# Substitutions in a minibinder against a glutaredoxin 2 C-terminal domain-containing protein

The target was a eukaryotic glutaredoxin 2 C-terminal domain-containing protein, possibly a single domain of it. Its site was largely helical, with a nonpolar patch bordered by loops and charged side chains.

Target sequence: MSDRTDLKAWQKSVQQPLRLLQRPRYVKTYLPEFVTRSSKDAFVKNHQLPPYEKPDWKSDKFTMDERWALYNDQSNDAALIAEVNEKLKDLEPLICCEDCCTEGGLSLDDIDLWSRLRSLTIVKGLVFPPKVRAYMDNLAEKGDCPLYDAIAI

Starting binder, a helical protein of 67 residues: SRERRERDRMILQLAGHMARLSPAIELNEEARERARREFEERIRGASPEDRERLEEIFESWVADYRS

Structure prediction before any mutation:
Amino acid sequence: MSDRTDLKAWQKSVQQPLRLLQRPRYVKTYLPEFVTRSSKDAFVKNHQLPPYEKPDWKSDKFTMDERWALYNDQSNDAALIAEVNEKLKDLEPLICCEDCCTEGGLSLDDIDLWSRLRSLTIVKGLVFPPKVRAYMDNLAEKGDCPLYDAIAI
Amino acid sequence: SRERRERDRMILQLAGHMARLSPAIELNEEARERARREFEERIRGASPEDRERLEEIFESWVADYRS
Repeated sequence: MSDRTDLKAWQKSVQQPLRLLQRPRYVKTYLPEFVTRSSKDAFVKNHQLPPYEKPDWKSDKFTMDERWALYNDQSNDAALIAEVNEKLKDLEPLICCEDCCTEGGLSLDDIDLWSRLRSLTIVKGLVFPPKVRAYMDNLAEKGDCPLYDAIAI
Repeated sequence: SRERRERDRMILQLAGHMARLSPAIELNEEARERARREFEERIRGASPEDRERLEEIFESWVADYRS
């Protein structure tokens, strides 16, 4: 099996806007890993938001209140969601069908792609193209691993 | 075939395992190491070629989330 560099390029193209959307949502939902304030604080301190770099983010240049203010700032969310929605249109032709991403049936490529797509479902307002939506739903059902739709914000 | 169905089940189980690790991967190094050990256990029965590729997928996934 050759490496799917097209899928990797797509994933890289959405990385920055998704970090701005996903990281705040992890600490604002009731995922088991983030139920306590101390676990939320630890995550926030260790996970910078673009455009900041991790060394500065973790240093005394920021207080915890300033980090939380940036995590809580949703003023750009609508624009970020629109950007990701445009890029999701680019994903649809890369997936061969609703049951697997690479021709020939389920493969190791699905482990990589589907696991990443599941995390996107924590963002309310993302619009998955029909083939992508069906792919995500089918593997969630067959693998008994629920998507985050019910807790999306 | 029976072999295809067993491989499909392994793929689905590993995809779900990776998906559930996403918050843990971003949380701390101890959670990542525990996840790596569990991943290695789940792939023990796979072919040598599949194990090598699966380890590459896992490490690439971890690297993407650590940065």

All structures were computed, and whether binding rose or fell was likewise a prediction that no experiment checked. Each candidate made one substitution in the working design, the best binder up to that point. Target residues are labelled as such, and all others belong to the binder.

## Helix 3 and the target surface facing it

The first candidate, W61H, was predicted to boost binding. The tryptophan had hydrogen-bonded to target S115 and rested against target R116. Histidine stayed against that arginine but bonded to target D112 and R116, while binder S60 also gained a hydrogen bond to target R116. A smaller, more polar ring probably suited this charged surface. H61 entered the working design.

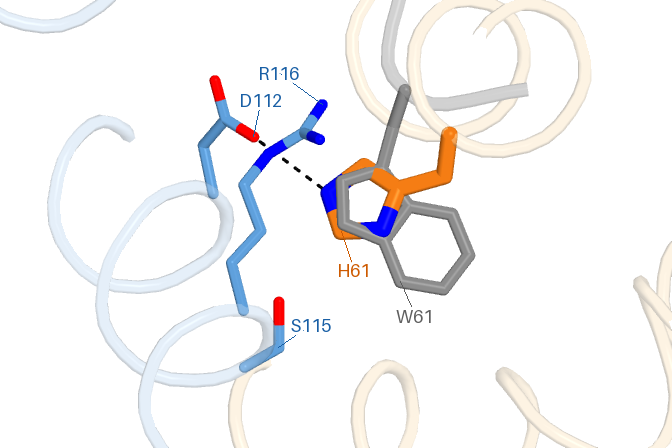
W61H beside target D112, S115 and R116, with the old side chain gray, the new one orange and target residues blue. Throughout, dashed lines are the polar contacts of just the one model drawn; the discussion ignores those that don't recur across predictions.

E49D left computed binding essentially unchanged and was not kept. Neither glutamate nor the shorter aspartate made lasting contact with the target, and the charge was conserved.

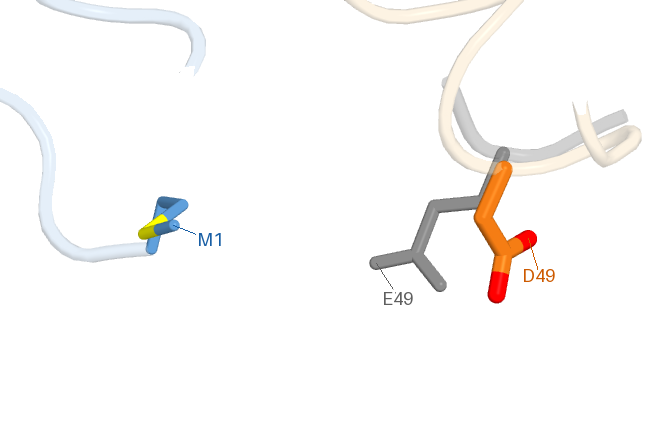
E49D with target M1.

L54H was predicted to diminish binding sharply and was discarded. Leucine had lain against target L108 and I111, whereas histidine reached only the former. Binder D50 also lost touch with target L108. The polar ring was probably a poor partner for these aliphatic side chains.

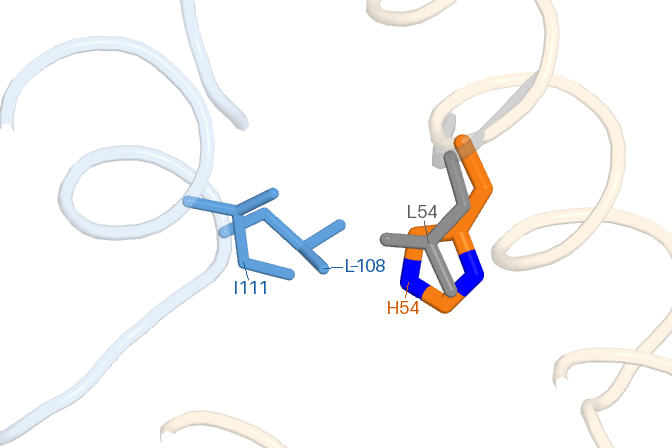
L54H with target L108 and I111.

## Along helix 1

With A15T, predicted binding stayed about level, and alanine was retained. Threonine added target W114 to the existing contact with target I111, which binder M18 now touched as well. Losses elsewhere, including the contact of L12 with target L139, may have offset these gains.

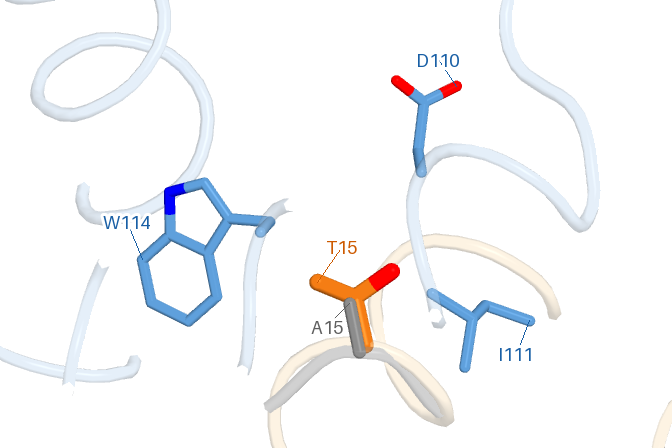
A15T with target D110, I111 and W114.

The L14H candidate was a poorer predicted binder and was set aside. Both side chains touched target I111, so the contacts alone did not explain the decline. Leucine may simply have been the better chemical match for a nonpolar neighbour.

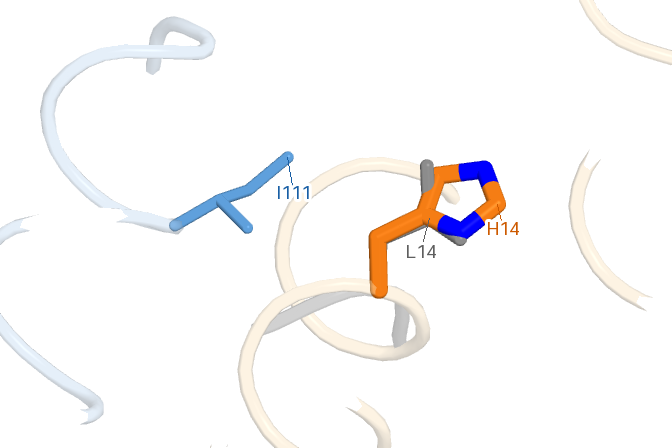
L14H with target I111.

A24V made no appreciable difference to computed binding and was not adopted. Alanine had only grazed target E33, and valine settled against it, but extra nonpolar contact with a glutamate apparently offered little.

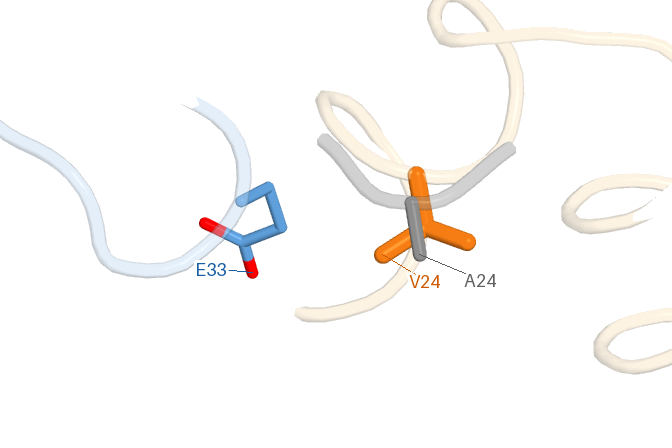
A24V with target E33.

Computed binding went down with A19S, so A19 stayed. Alanine had nestled against target W114, S115 and R118. Serine formed a hydrogen bond to target R118 but lost the tryptophan, and binder R20 lost its contact with target C145 and its bond to the backbone of target D144. Fitting a hydroxyl here seemed to cost more than the new bond returned.

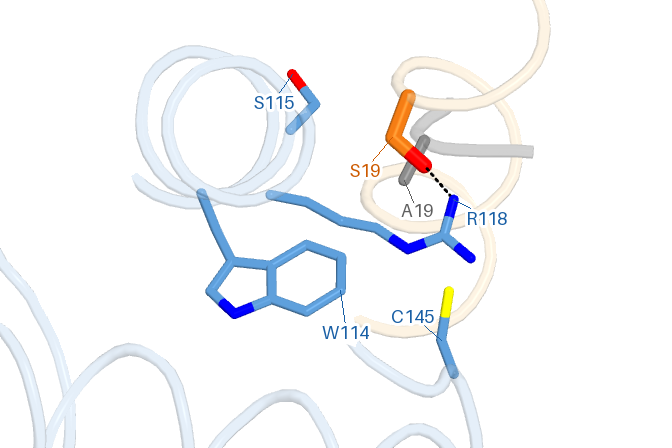
A19S with target W114, S115, R118 and C145.

E26H gave a comparable predicted binder and was not carried forward. Like glutamate, histidine leaned on target F43 and used its backbone to hydrogen-bond to target H47, an interaction that requires no particular side chain.

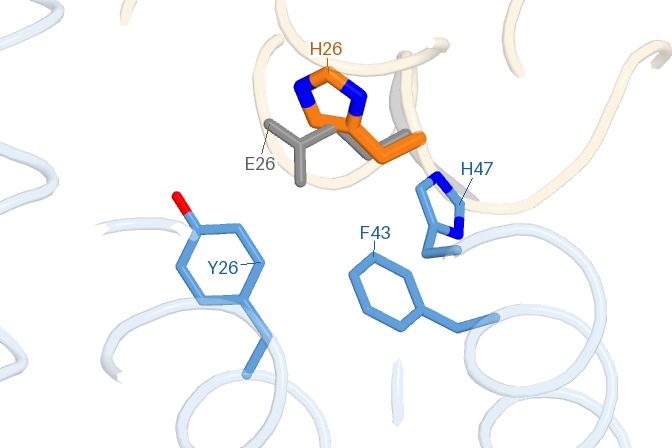
E26H with target Y26, F43 and H47.

A15I was predicted to boost binding and joined H61 in the working design. Where alanine had met only target I111, isoleucine extended to target D110, W114 and L139 as well. The neighbouring contacts shifted much as they had with threonine, which had also reached target W114 without benefit. The advantage therefore probably came from filling the space more fully with a larger, wholly nonpolar side chain.

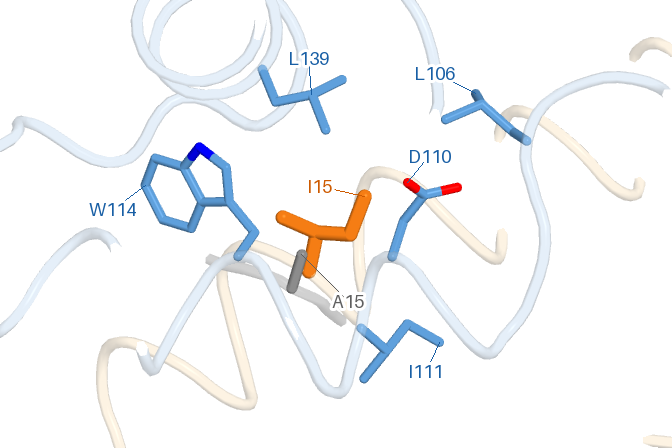
A15I with target L106, D110, I111, W114 and L139.

R4K had little effect on computed binding and was not kept. Arginine had hydrogen-bonded to the backbone of target G104, while lysine found no stable partner, suggesting that this peripheral bond contributed little.

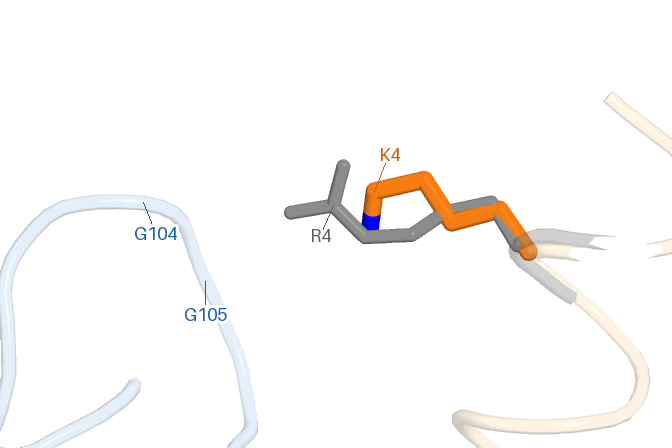
R4K with target G104 and G105.

Predicted binding held roughly steady with E26K, and glutamate remained. Lysine gave up a salt bridge to target R23 and contacts with target F43 and H47, but stayed against target Y26 and hydrogen-bonded to target S119. Contacts at the end of helix 3 also rearranged. The position appeared to accept either charge by changing partners.

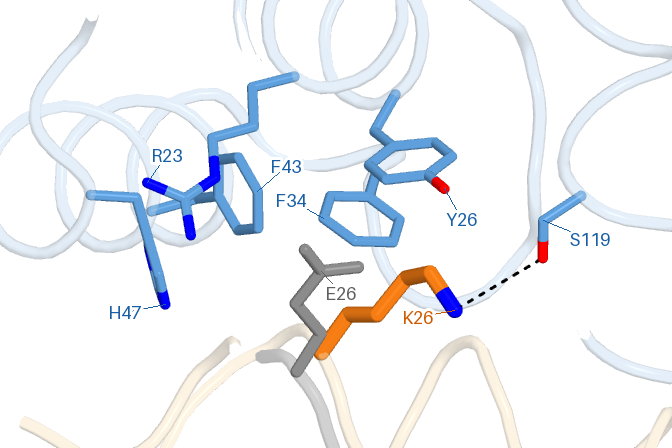
E26K with target R23, Y26, F43, H47 and S119.

## The middle and end of helix 3

D64L produced a far poorer predicted binder and was rejected. Aspartate had formed salt bridges with target K12 and R116, and its backbone had bonded to target R19. Leucine instead lay against target Q15 and R116, with a backbone hydrogen bond to the glutamine. These contacts apparently could not replace a negative charge among basic residues.

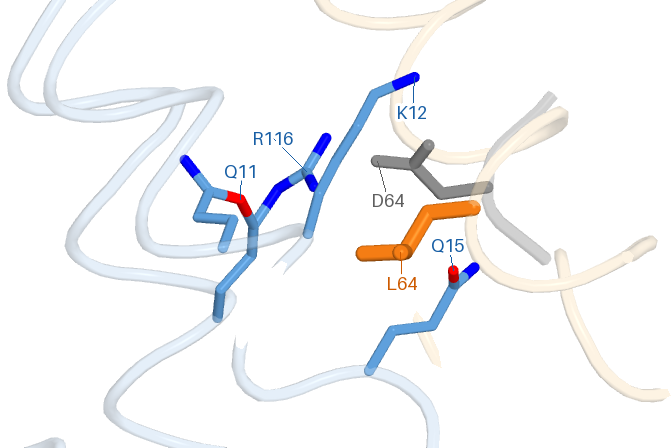
D64L with target Q11, K12, Q15 and R116.

With I57V, computed binding went down steeply, and isoleucine was retained. It had spanned target L108 and D112, whereas valine, one carbon smaller, reached only the leucine. Farther away, I15 lost target L139, and E26 lost target Y26 and H47. The full length of isoleucine may thus have helped seat the whole binder.

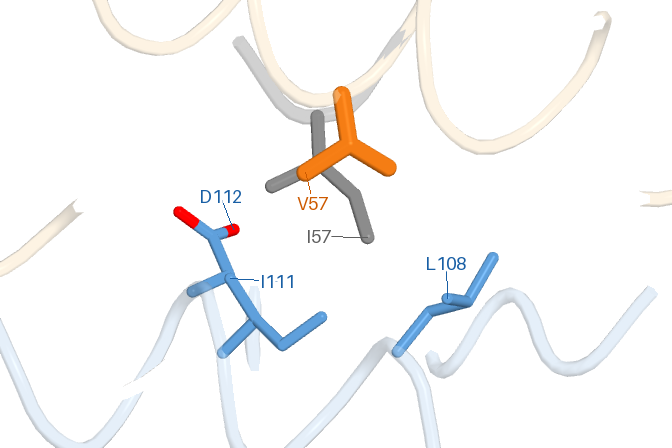
I57V with target L108, I111 and D112.

## The nonpolar face of helix 1

L12P left predicted binding about where it was and was not adopted. Leucine had pressed against target L106 and K142, while proline only brushed them and target G143. Binder D8 lost target L106, and I11 gained target L108. Proline usually strains a helix, and the contacts did not clearly explain why it was tolerated.

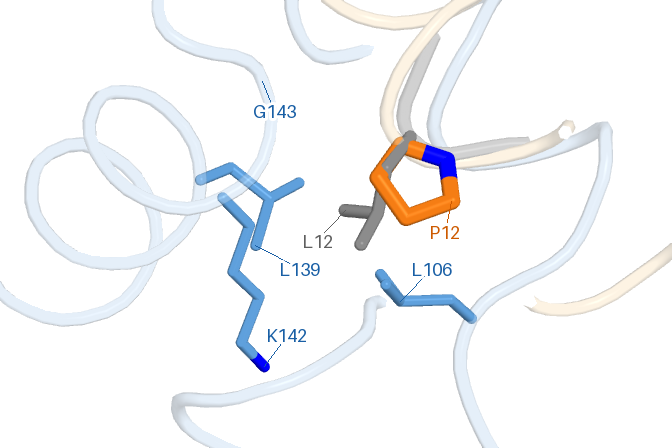
L12P with target L106, L139, K142 and G143.

M18L was neutral for computed binding, so methionine stayed. Either nonpolar side chain supplied the contact with target I111.

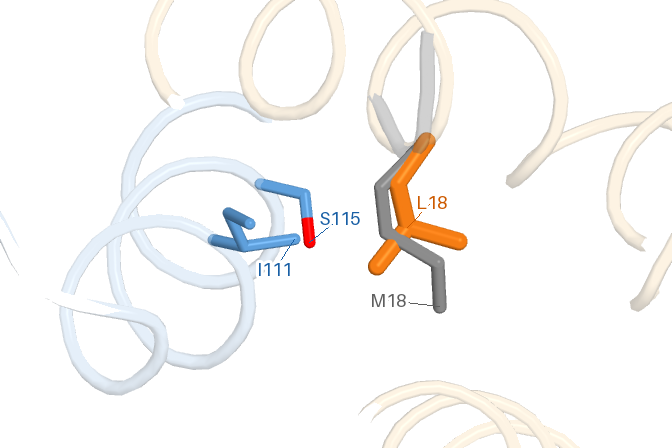
M18L with target I111 and S115.

The L12F candidate was a similar predicted binder to the working design and did not replace it. Phenylalanine preserved the contacts with target L106 and K142 and added target L139. Together with the proline result, this suggested that the extent of contact at position 12 mattered little.

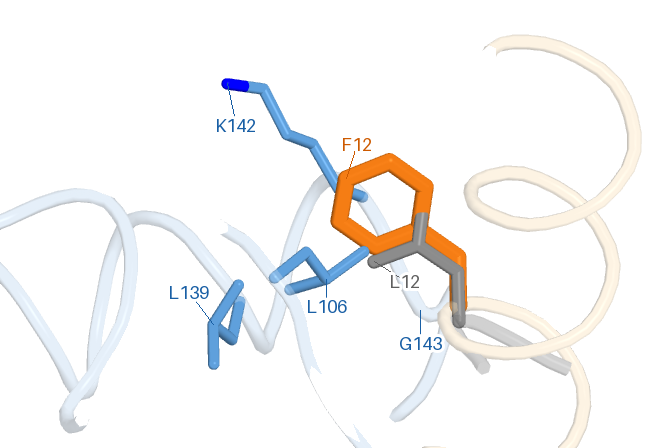
L12F with target L106, L139, K142 and G143.

## The C-terminal edge

Computed binding went up with Y65A, which was carried forward. Both tyrosine and alanine hydrogen-bonded to target R23 through their backbone. Elsewhere, R32 in helix 2 gained a hydrogen bond to target H47, and H61 lost its packing against target D112 while staying hydrogen-bonded to it. Removing the ring may have let neighbouring parts settle, but the contacts at position 65 itself did not explain the gain.

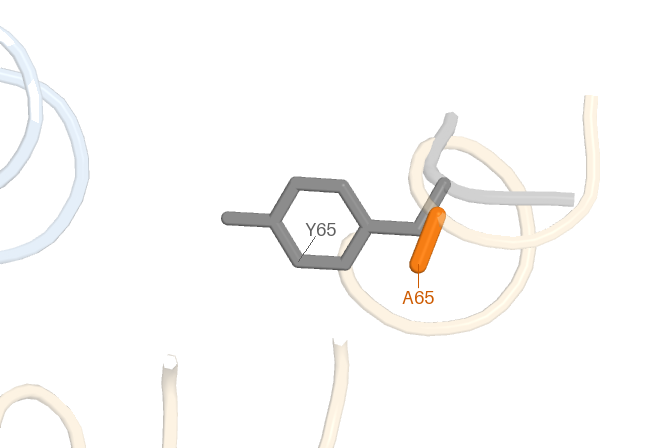
Y65A, with no target residue near enough to be drawn.

## The assembled interface

The best design combined W61H, A15I and Y65A. It was a far better predicted binder than the starting design, and its interface was modelled with confidence.

Final sequence: SRERRERDRMILQLIGHMARLSPAIELNEEARERARREFEERIRGASPEDRERLEEIFESHVADARS

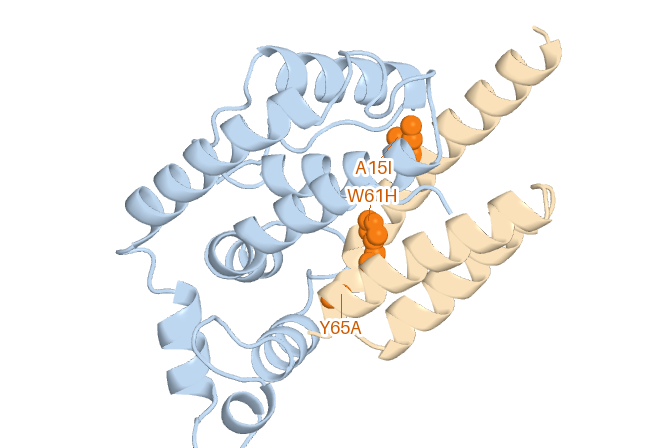
The final complex, with the target pale blue, the binder pale orange and the side chains that differ from the start as orange spheres.

The predictions favored a nonpolar centre over target L108, I111, W114 and L139, carried by leucines at binder positions 14 and 54, isoleucines at 15 and 57, and a small alanine at 19. Beside it, they favored polar partners for the charged surface: histidine at 61 for target D112 and R116, and aspartate at 64 for the basic patch around target R116. Alanine was preferred to tyrosine at 65, while positions 4, 12, 18, 24, 26 and 49 tolerated the substitutions tried.

The changes to avoid, according to these predictions, were polar side chains at 14, 19 or 54, a shorter side chain at 57, and a nonpolar replacement for the acid at 64.